The binder covers a patch of strands and loops where basic side chains lie beside hydrophobic ones and a few acids. This surface belongs to a glyoxalase/fosfomycin resistance/dioxygenase domain-containing protein from Bacillota, and the binder is a nanobody.

Target sequence: MKVERLDRLCIGVPDLEEGKAMFGRTMGLEFEFSGEATMPDGKKVKLAISNQGIELLEIPGKEIHFRSFHFKVDGIEKAAEEVRASGINIISEFKVGNMEEKVMDLFGLRAILIDYPGNDPAKAARGEE

Starting nanobody: QVQLVESGGGLVQAGGSLRLSCAASGRTYRIDIMAWFRQAPGKEREFVAAVSDFGSTYYADSVKGRFTISRDNAKNTVFLQMNSLKPEDTAVYYCAAARYTRSPTRPEEYRYWGQGTQVTVSS

Modelled complex:
Amino acid sequence: MKVERLDRLCIGVPDLEEGKAMFGRTMGLEFEFSGEATMPDGKKVKLAISNQGIELLEIPGKEIHFRSFHFKVDGIEKAAEEVRASGINIISEFKVGNMEEKVMDLFGLRAILIDYPGNDPAKAARGEE
Amino acid sequence: QVQLVESGGGLVQAGGSLRLSCAASGRTYRIDIMAWFRQAPGKEREFVAAVSDFGSTYYADSVKGRFTISRDNAKNTVFLQMNSLKPEDTAVYYCAAARYTRSPTRPEEYRYWGQGTQVTVSS
Repeated sequence: MKVERLDRLCIGVPDLEEGKAMFGRTMGLEFEFSGEATMPDGKKVKLAISNQGIELLEIPGKEIHFRSFHFKVDGIEKAAEEVRASGINIISEFKVGNMEEKVMDLFGLRAILIDYPGNDPAKAARGEE
Repeated sequence: QVQLVESGGGLVQAGGSLRLSCAASGRTYRIDIMAWFRQAPGKEREFVAAVSDFGSTYYADSVKGRFTISRDNAKNTVFLQMNSLKPEDTAVYYCAAARYTRSPTRPEEYRYWGQGTQVTVSS
């Protein structure tokens, strides 16, 4: 398996616009993507991505918390086969724009294998090359 | 280090309604999915309904259309509204929770369990 990098950290927030404002005021983060993702069951969720390595995921009512981190890989299906062979469970799969994502339980941590073209996750989230 | 406490069970006539509640405490930020299972005497524990912290819902075919699961993340509480109750709904109802799950219908996917609440539906 070829892990290219730690792509980003995902933070769950109760309100996306407030979360963006908090991180913007405090840390100076810019969120180059804000939009929705569709879960496999059709449910829509709001998220924002900073190319500086932070993703905010809106979970209404749930206090701010660390949720997961993303490993960018080259060839997500082969990477998933290799993690399964190591005894790691793939919990779910989804897509955001051009980004293919697989959630795994990595030694008790929520981690995500992510595969998309290029090195600009906000651009990939918009479906752009 | 999550504790689950059910309430709202009881005796009800067929065709009636009940609302079950389950409050979670402890390290509740680790709970992404909450569920209800039930077990009648002499039977295996069976899936009833589940809901994620995003509000995605899952139902057993036998309760679909009659039961509604909902969740209040701020209160760390899950609810089961049970309408049009039948004698075959009689069981101990258990609240369950997990950080994540591959299959919300499988009891072995859930780490935390309540002690259960009895629901009895009479003819």

None of these binders has been made or tested, and all structures and binding effects are predictions. Residues are numbered sequentially along each chain, without an antibody numbering scheme. Mutations are always in the binder, and each trial is compared with the parent sequence, the best design so far.

## Trial 1: Y29T and D32W

In CDR1, Y29 rests against target H65, while D32 forms salt bridges with target K62, R67 and R110. What do Y29T and D32W do?

The pair is predicted to be deleterious and is dropped. The variant has no reliable placement, perhaps because tryptophan cannot replace the acid among three positive charges.

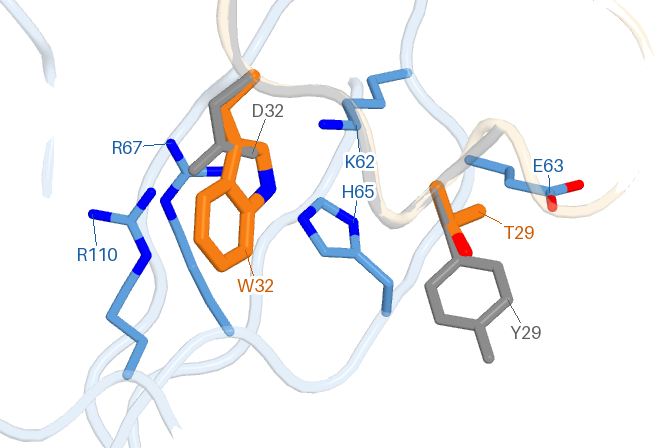
Y29T and D32W overlaid on the parent's pose near target K62, H65, R67 and R110, with old side chains gray, new ones orange and target residues blue. The close-ups each come from a single predicted structure, whose polar contacts are dashed; a bond that most other predictions lack is treated as absent in the text.

## Trial 2: Y100L and R102K

In CDR3, Y100 contacts target I91 and hydrogen-bonds to D105, and R102 lies against target I90 and I91. How do Y100L and R102K fare?

This variant is predicted to bind more tightly and becomes the parent sequence. L100 meets target D105 and R110, and K102 meets N89. Leucine may fit better despite losing the hydrogen bond, but neither mutation is isolated.

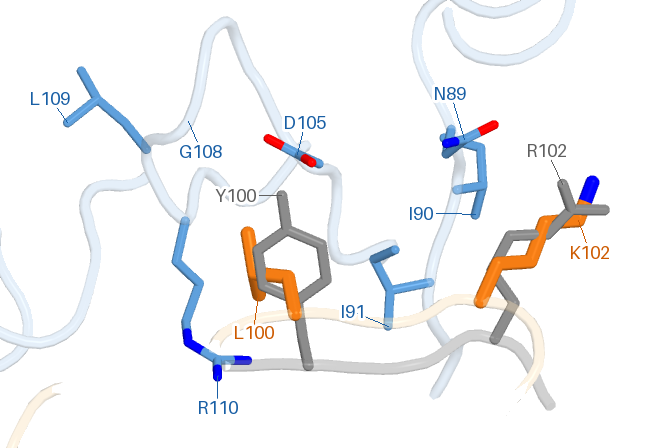
Y100L and R102K with target N89, I90, I91, D105 and R110.

## Trial 3: D53L and S56L

In CDR2, D53 touches target I59 and pairs with K62 and R67, while S56 hydrogen-bonds to target D41. What follows from D53L and S56L?

Much weaker binding is predicted, so the parent stays. The variant's position is uncertain, plausibly because leucine can make neither polar interaction.

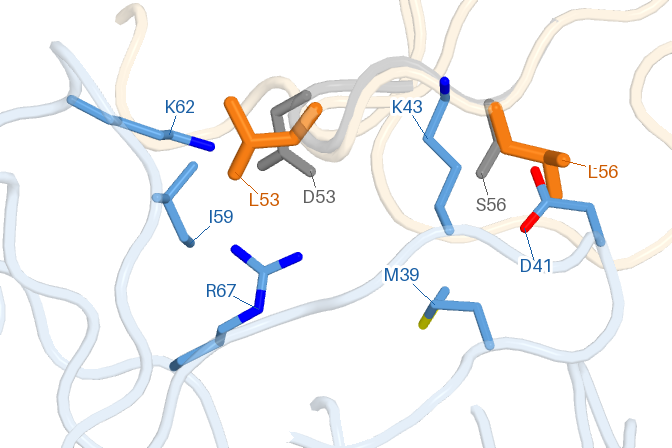
D53L and S56L overlaid on the parent's pose near target D41, I59, K62 and R67.

## Trial 4: D32Q and D53E

Binder D32 and D53 share target K62 and R67, and D32 also reaches R110. What happens with D32Q and D53E?

The variant is predicted to bind more weakly and is set aside. E53 keeps both salt bridges, but Q32 only hydrogen-bonds to target R110, so the lost charge is the likelier cause.

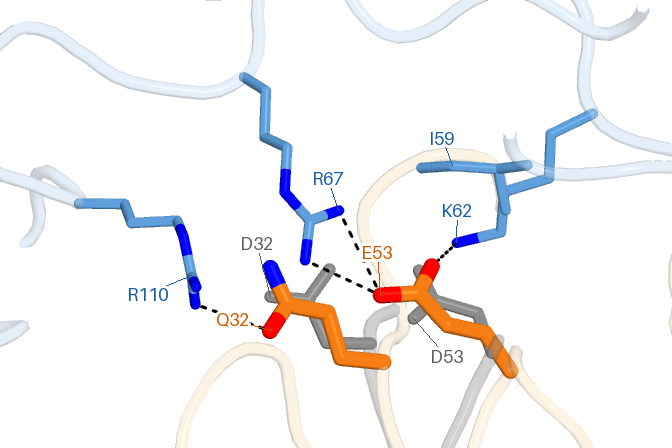
D32Q and D53E with target I59, K62, R67 and R110.

## Trial 5: F54S and S56A

Binder F54 sits against target V45, L57, I59 and R67, and S56 bonds to D41. What is the effect of F54S with S56A?

They are predicted to be strongly deleterious and are discarded. No dependable binding arrangement emerges, probably reflecting the loss of the ring, the hydroxyl or both.

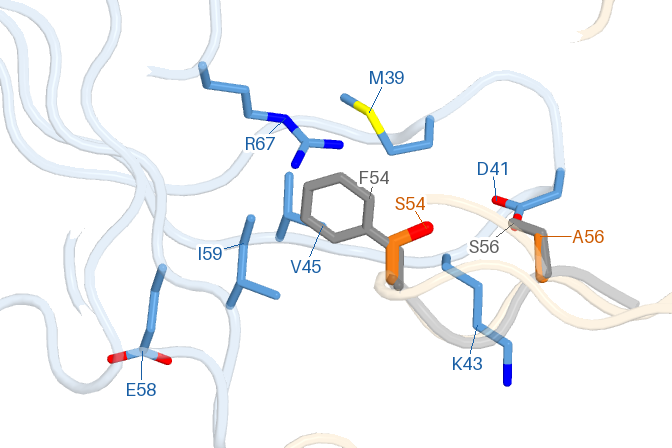
F54S and S56A with target D41, V45, I59 and R67.

## Trial 6: T28A

T28 in CDR1 only grazes target K62. Does T28A matter?

The mutation is predicted to be neutral and is not kept. A28 makes no lasting contact, although binder Y29 now touches target E63. The threonine apparently contributes little.

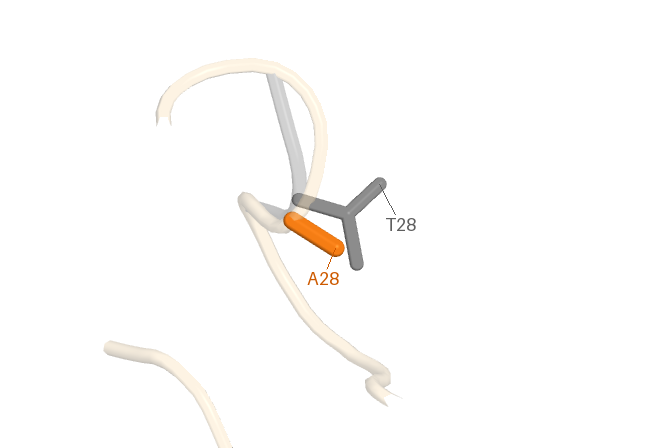
T28A, with no target residue close enough to draw.

## Trial 7: Y29L and G55L

Binder Y29 leans on target H65, and G55 in CDR2 just brushes target K43. What comes of Y29L and G55L?

Tighter binding is predicted, and both enter the parent sequence. L29 contacts target K62 and E63 and hydrogen-bonds to K62 through its backbone. L55 still only skims K43, so position 29 shows the visible change.

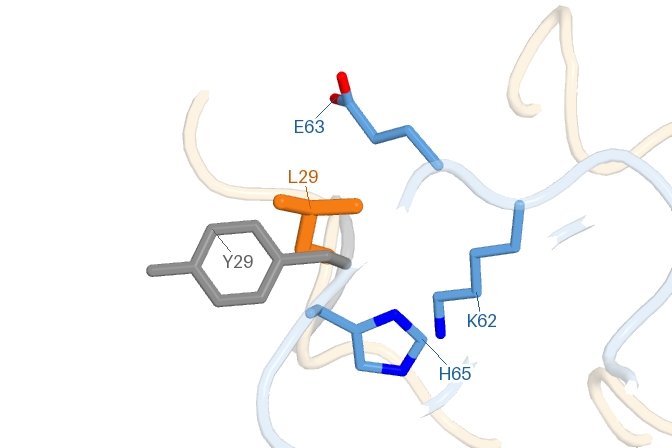
Y29L with target K62, E63 and H65.

## Trial 8: L29Y

Binder L29 lies against target K62 and E63. What does the reversion L29Y do?

It is predicted to be neutral, and L29 stays. Y29 returns to target H65. Since either residue serves, the previous gain probably comes from G55L, although the contacts do not explain why.

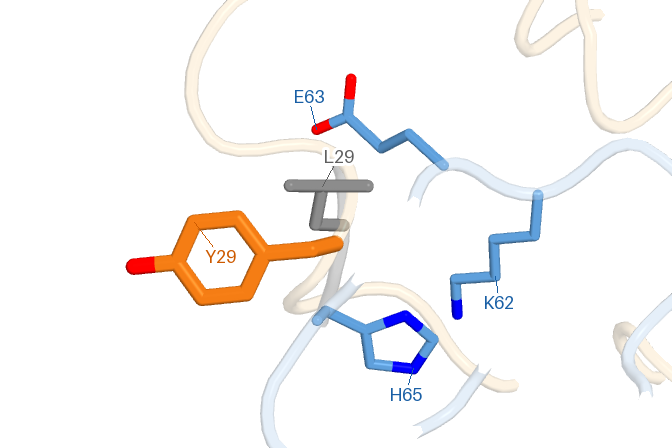
L29Y with target K62, E63 and H65.

## Trial 9: I31Y and L55S

The backbone of I31 in CDR1 hydrogen-bonds to target K62, and L55 lightly touches K43. How do I31Y and L55S compare?

This variant is predicted to bind far more weakly and is rejected. It cannot be placed with confidence. Tyrosine may crowd the loop, or losing L55 may be responsible.

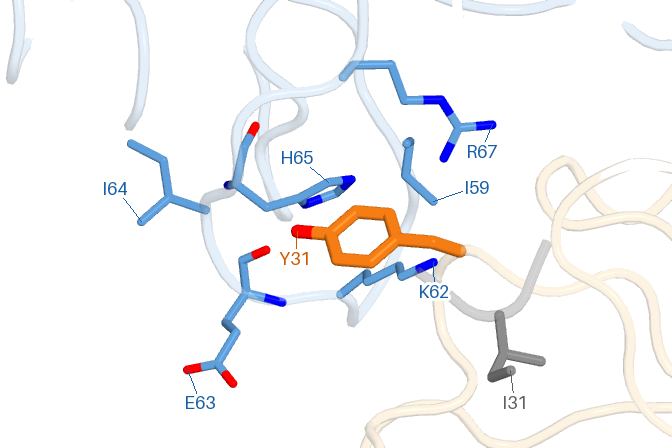
I31Y overlaid on the parent's pose near target I59, K62, E63, H65 and R67.

## Trial 10: L55Y and L100K

Binder L55 lies at the edge of target K43, and L100 contacts D105 and R110. What results from L55Y and L100K?

The pair is predicted to be highly deleterious, leaving the parent unchanged. The modelled arrangement is unreliable. Lysine might be repelled by target R110, but L55Y could also account for the result.

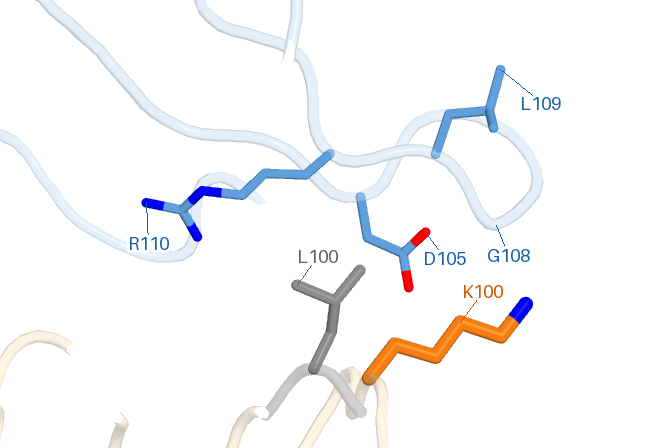
L100K with target D105, G108, L109 and R110.

## Trial 11: L29N and I31E

Binder L29 and I31 both make backbone hydrogen bonds to target K62, and L29 also rests on K62 and E63. What about L29N and I31E?

Binding is predicted to weaken, and neither is retained. N29 keeps its hydrogen bond but loses the packing, while E31 hardly reaches K62. An added acid seems not to help without suitable geometry.

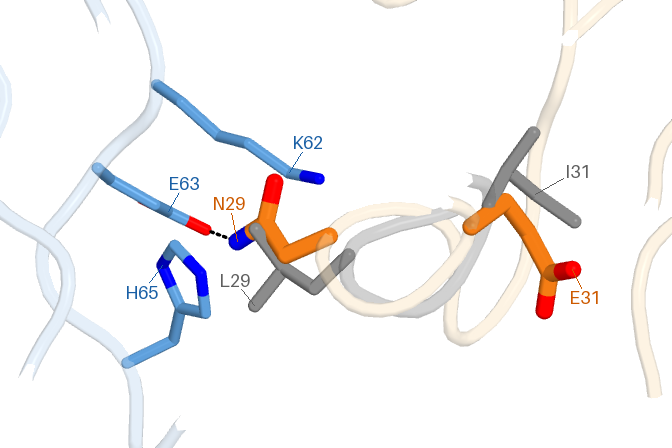
L29N and I31E with target K62, E63 and H65.

## Trial 12: R99W

In the current parent, R99 of CDR3 makes only glancing contact with target R110. What does R99W change?

The variant is predicted to bind much more tightly and becomes the parent sequence. W99 lies against target D105, G108, L109 and R110. Binder L100 gains target I91, while F54 loses R67. The broad indole probably covers this surface better, and it removes a positive charge beside R110.

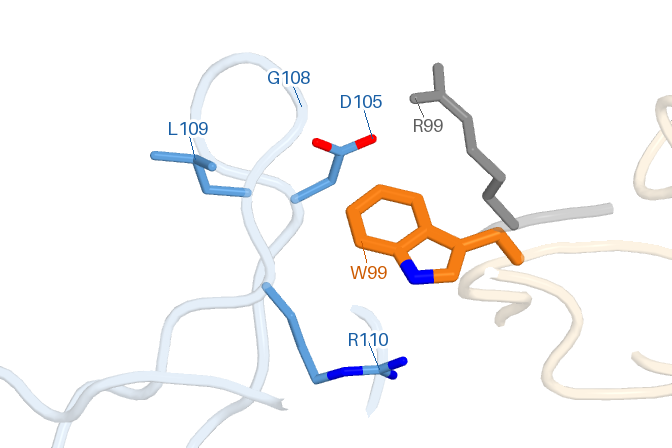
R99W with target D105, G108, L109 and R110.

## Trial 13: L55A and L100I

Binder L55 now rests on target P60, and L100 touches I91, D105 and R110. How do L55A and L100I perform?

They are predicted to be strongly deleterious and are dropped. A55 loses target P60, I100 loses D105, and binder L29 loses packing against K62 and H65. Either change of shape may shift the binder.

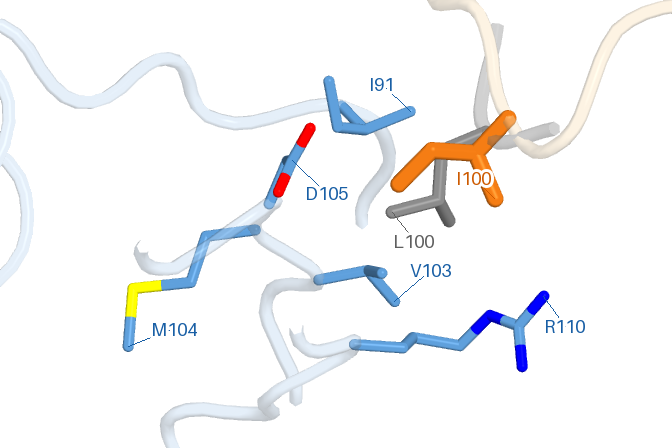
L100I with target I91, D105 and R110.

## Trial 14: L55Y and K102Y

Binder L55 contacts target P60, and K102 contacts I91. What do tyrosines do here, as L55Y and K102Y?

Far weaker binding is predicted, so the parent stands. Y55 hydrogen-bonds to the backbone of target P60, and Y102 touches I90 and I91. However, binder R30 loses its hydrogen bond to target G108, and W99 loses D105, suggesting that the rings disturb the wider fit.

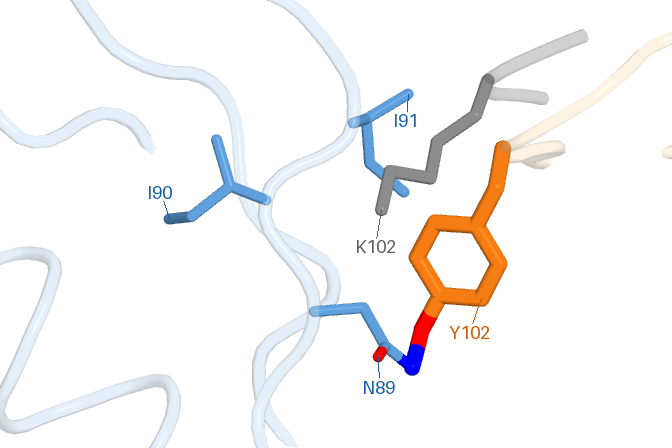
K102Y with target N89, I90 and I91.

## Trial 15: L29M and F54G

Binder L29 touches target K62, E63 and H65, while F54 covers V45, L57 and I59. What follows L29M and F54G?

The variant is predicted to bind much more weakly and is discarded. M29 keeps its packing against target K62 and H65, G54 merely grazes K43, and binder D32 loses its bridge to R67. Uncovering the hydrophobic patch is probably the main cost.

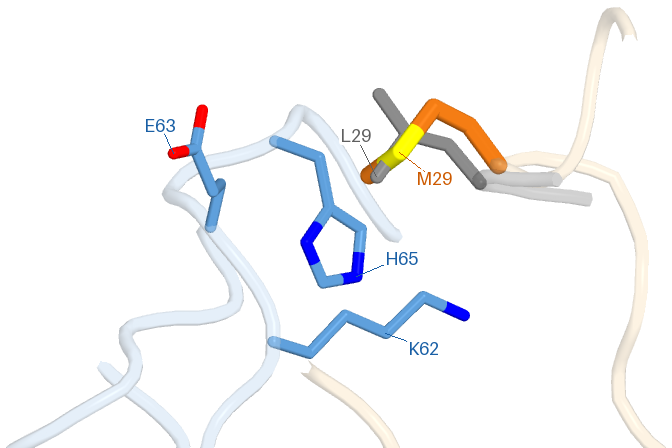
L29M with target K62, E63 and H65.

## Trial 16: L55G and K102R

Binder L55 sits against target P60, and K102 against I91. What happens when L55G and K102R restore the starting residues?

The pair is predicted to be highly deleterious and is not adopted. R102 keeps target I91 and adds a hydrogen bond to N89, whereas G55 loses P60. This points again to L55, though it does not isolate it.

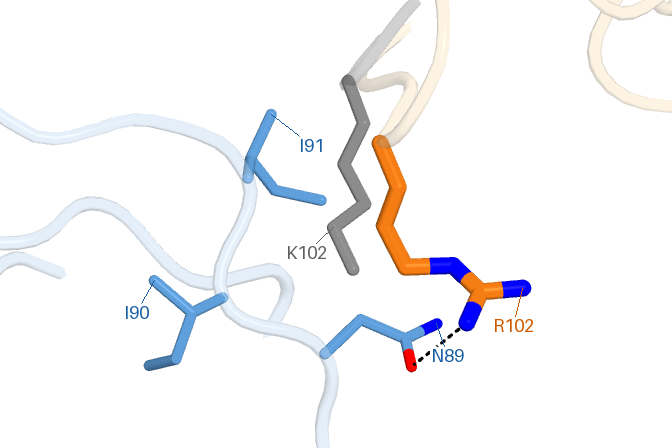
K102R with target N89, I90 and I91.

## What the target wants

The best design comes from trial 12 and carries Y29L, G55L, R99W, Y100L and R102K. It is predicted to bind far more tightly than the start, with a confidently modelled interface.

Final nanobody: QVQLVESGGGLVQAGGSLRLSCAASGRTLRIDIMAWFRQAPGKEREFVAAVSDFLSTYYADSVKGRFTISRDNAKNTVFLQMNSLKPEDTAVYYCAAAWLTKSPTRPEEYRYWGQGTQVTVSS

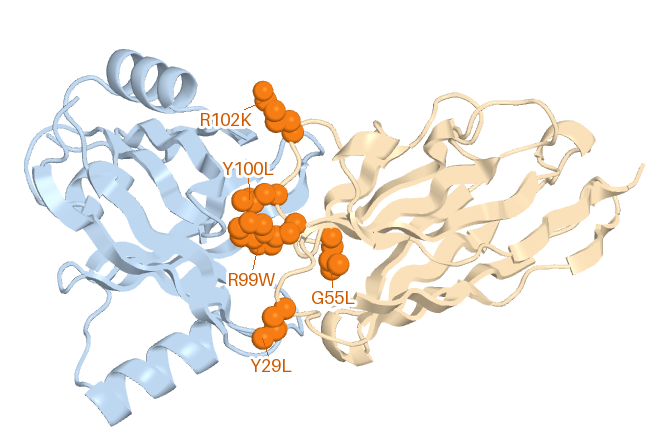
The final complex, with the target pale blue, the binder pale orange and side chains that differ from the start as orange spheres.

The predictions favor acids at binder positions 32 and 53, facing target K62, R67 and R110, and phenylalanine at 54 over V45, L57 and I59. Tryptophan at 99, against target D105 and G108 to R110, gives the clearest single predicted gain. Leucine is favored at 55 beside target P60, and at 100 beside I91, D105 and R110, although every replacement of these leucines comes with a second mutation.

The favored design also keeps binder I31 and framework N73 at the target's P60 to K62 loop, S56 bonded to D41, and K102 against I91. Position 28 tolerates alanine, and 29 accepts leucine or tyrosine. The predictions argue against removing the acids, shrinking F54, replacing L55, or counting on a new hydrogen bond to make up for lost fit elsewhere.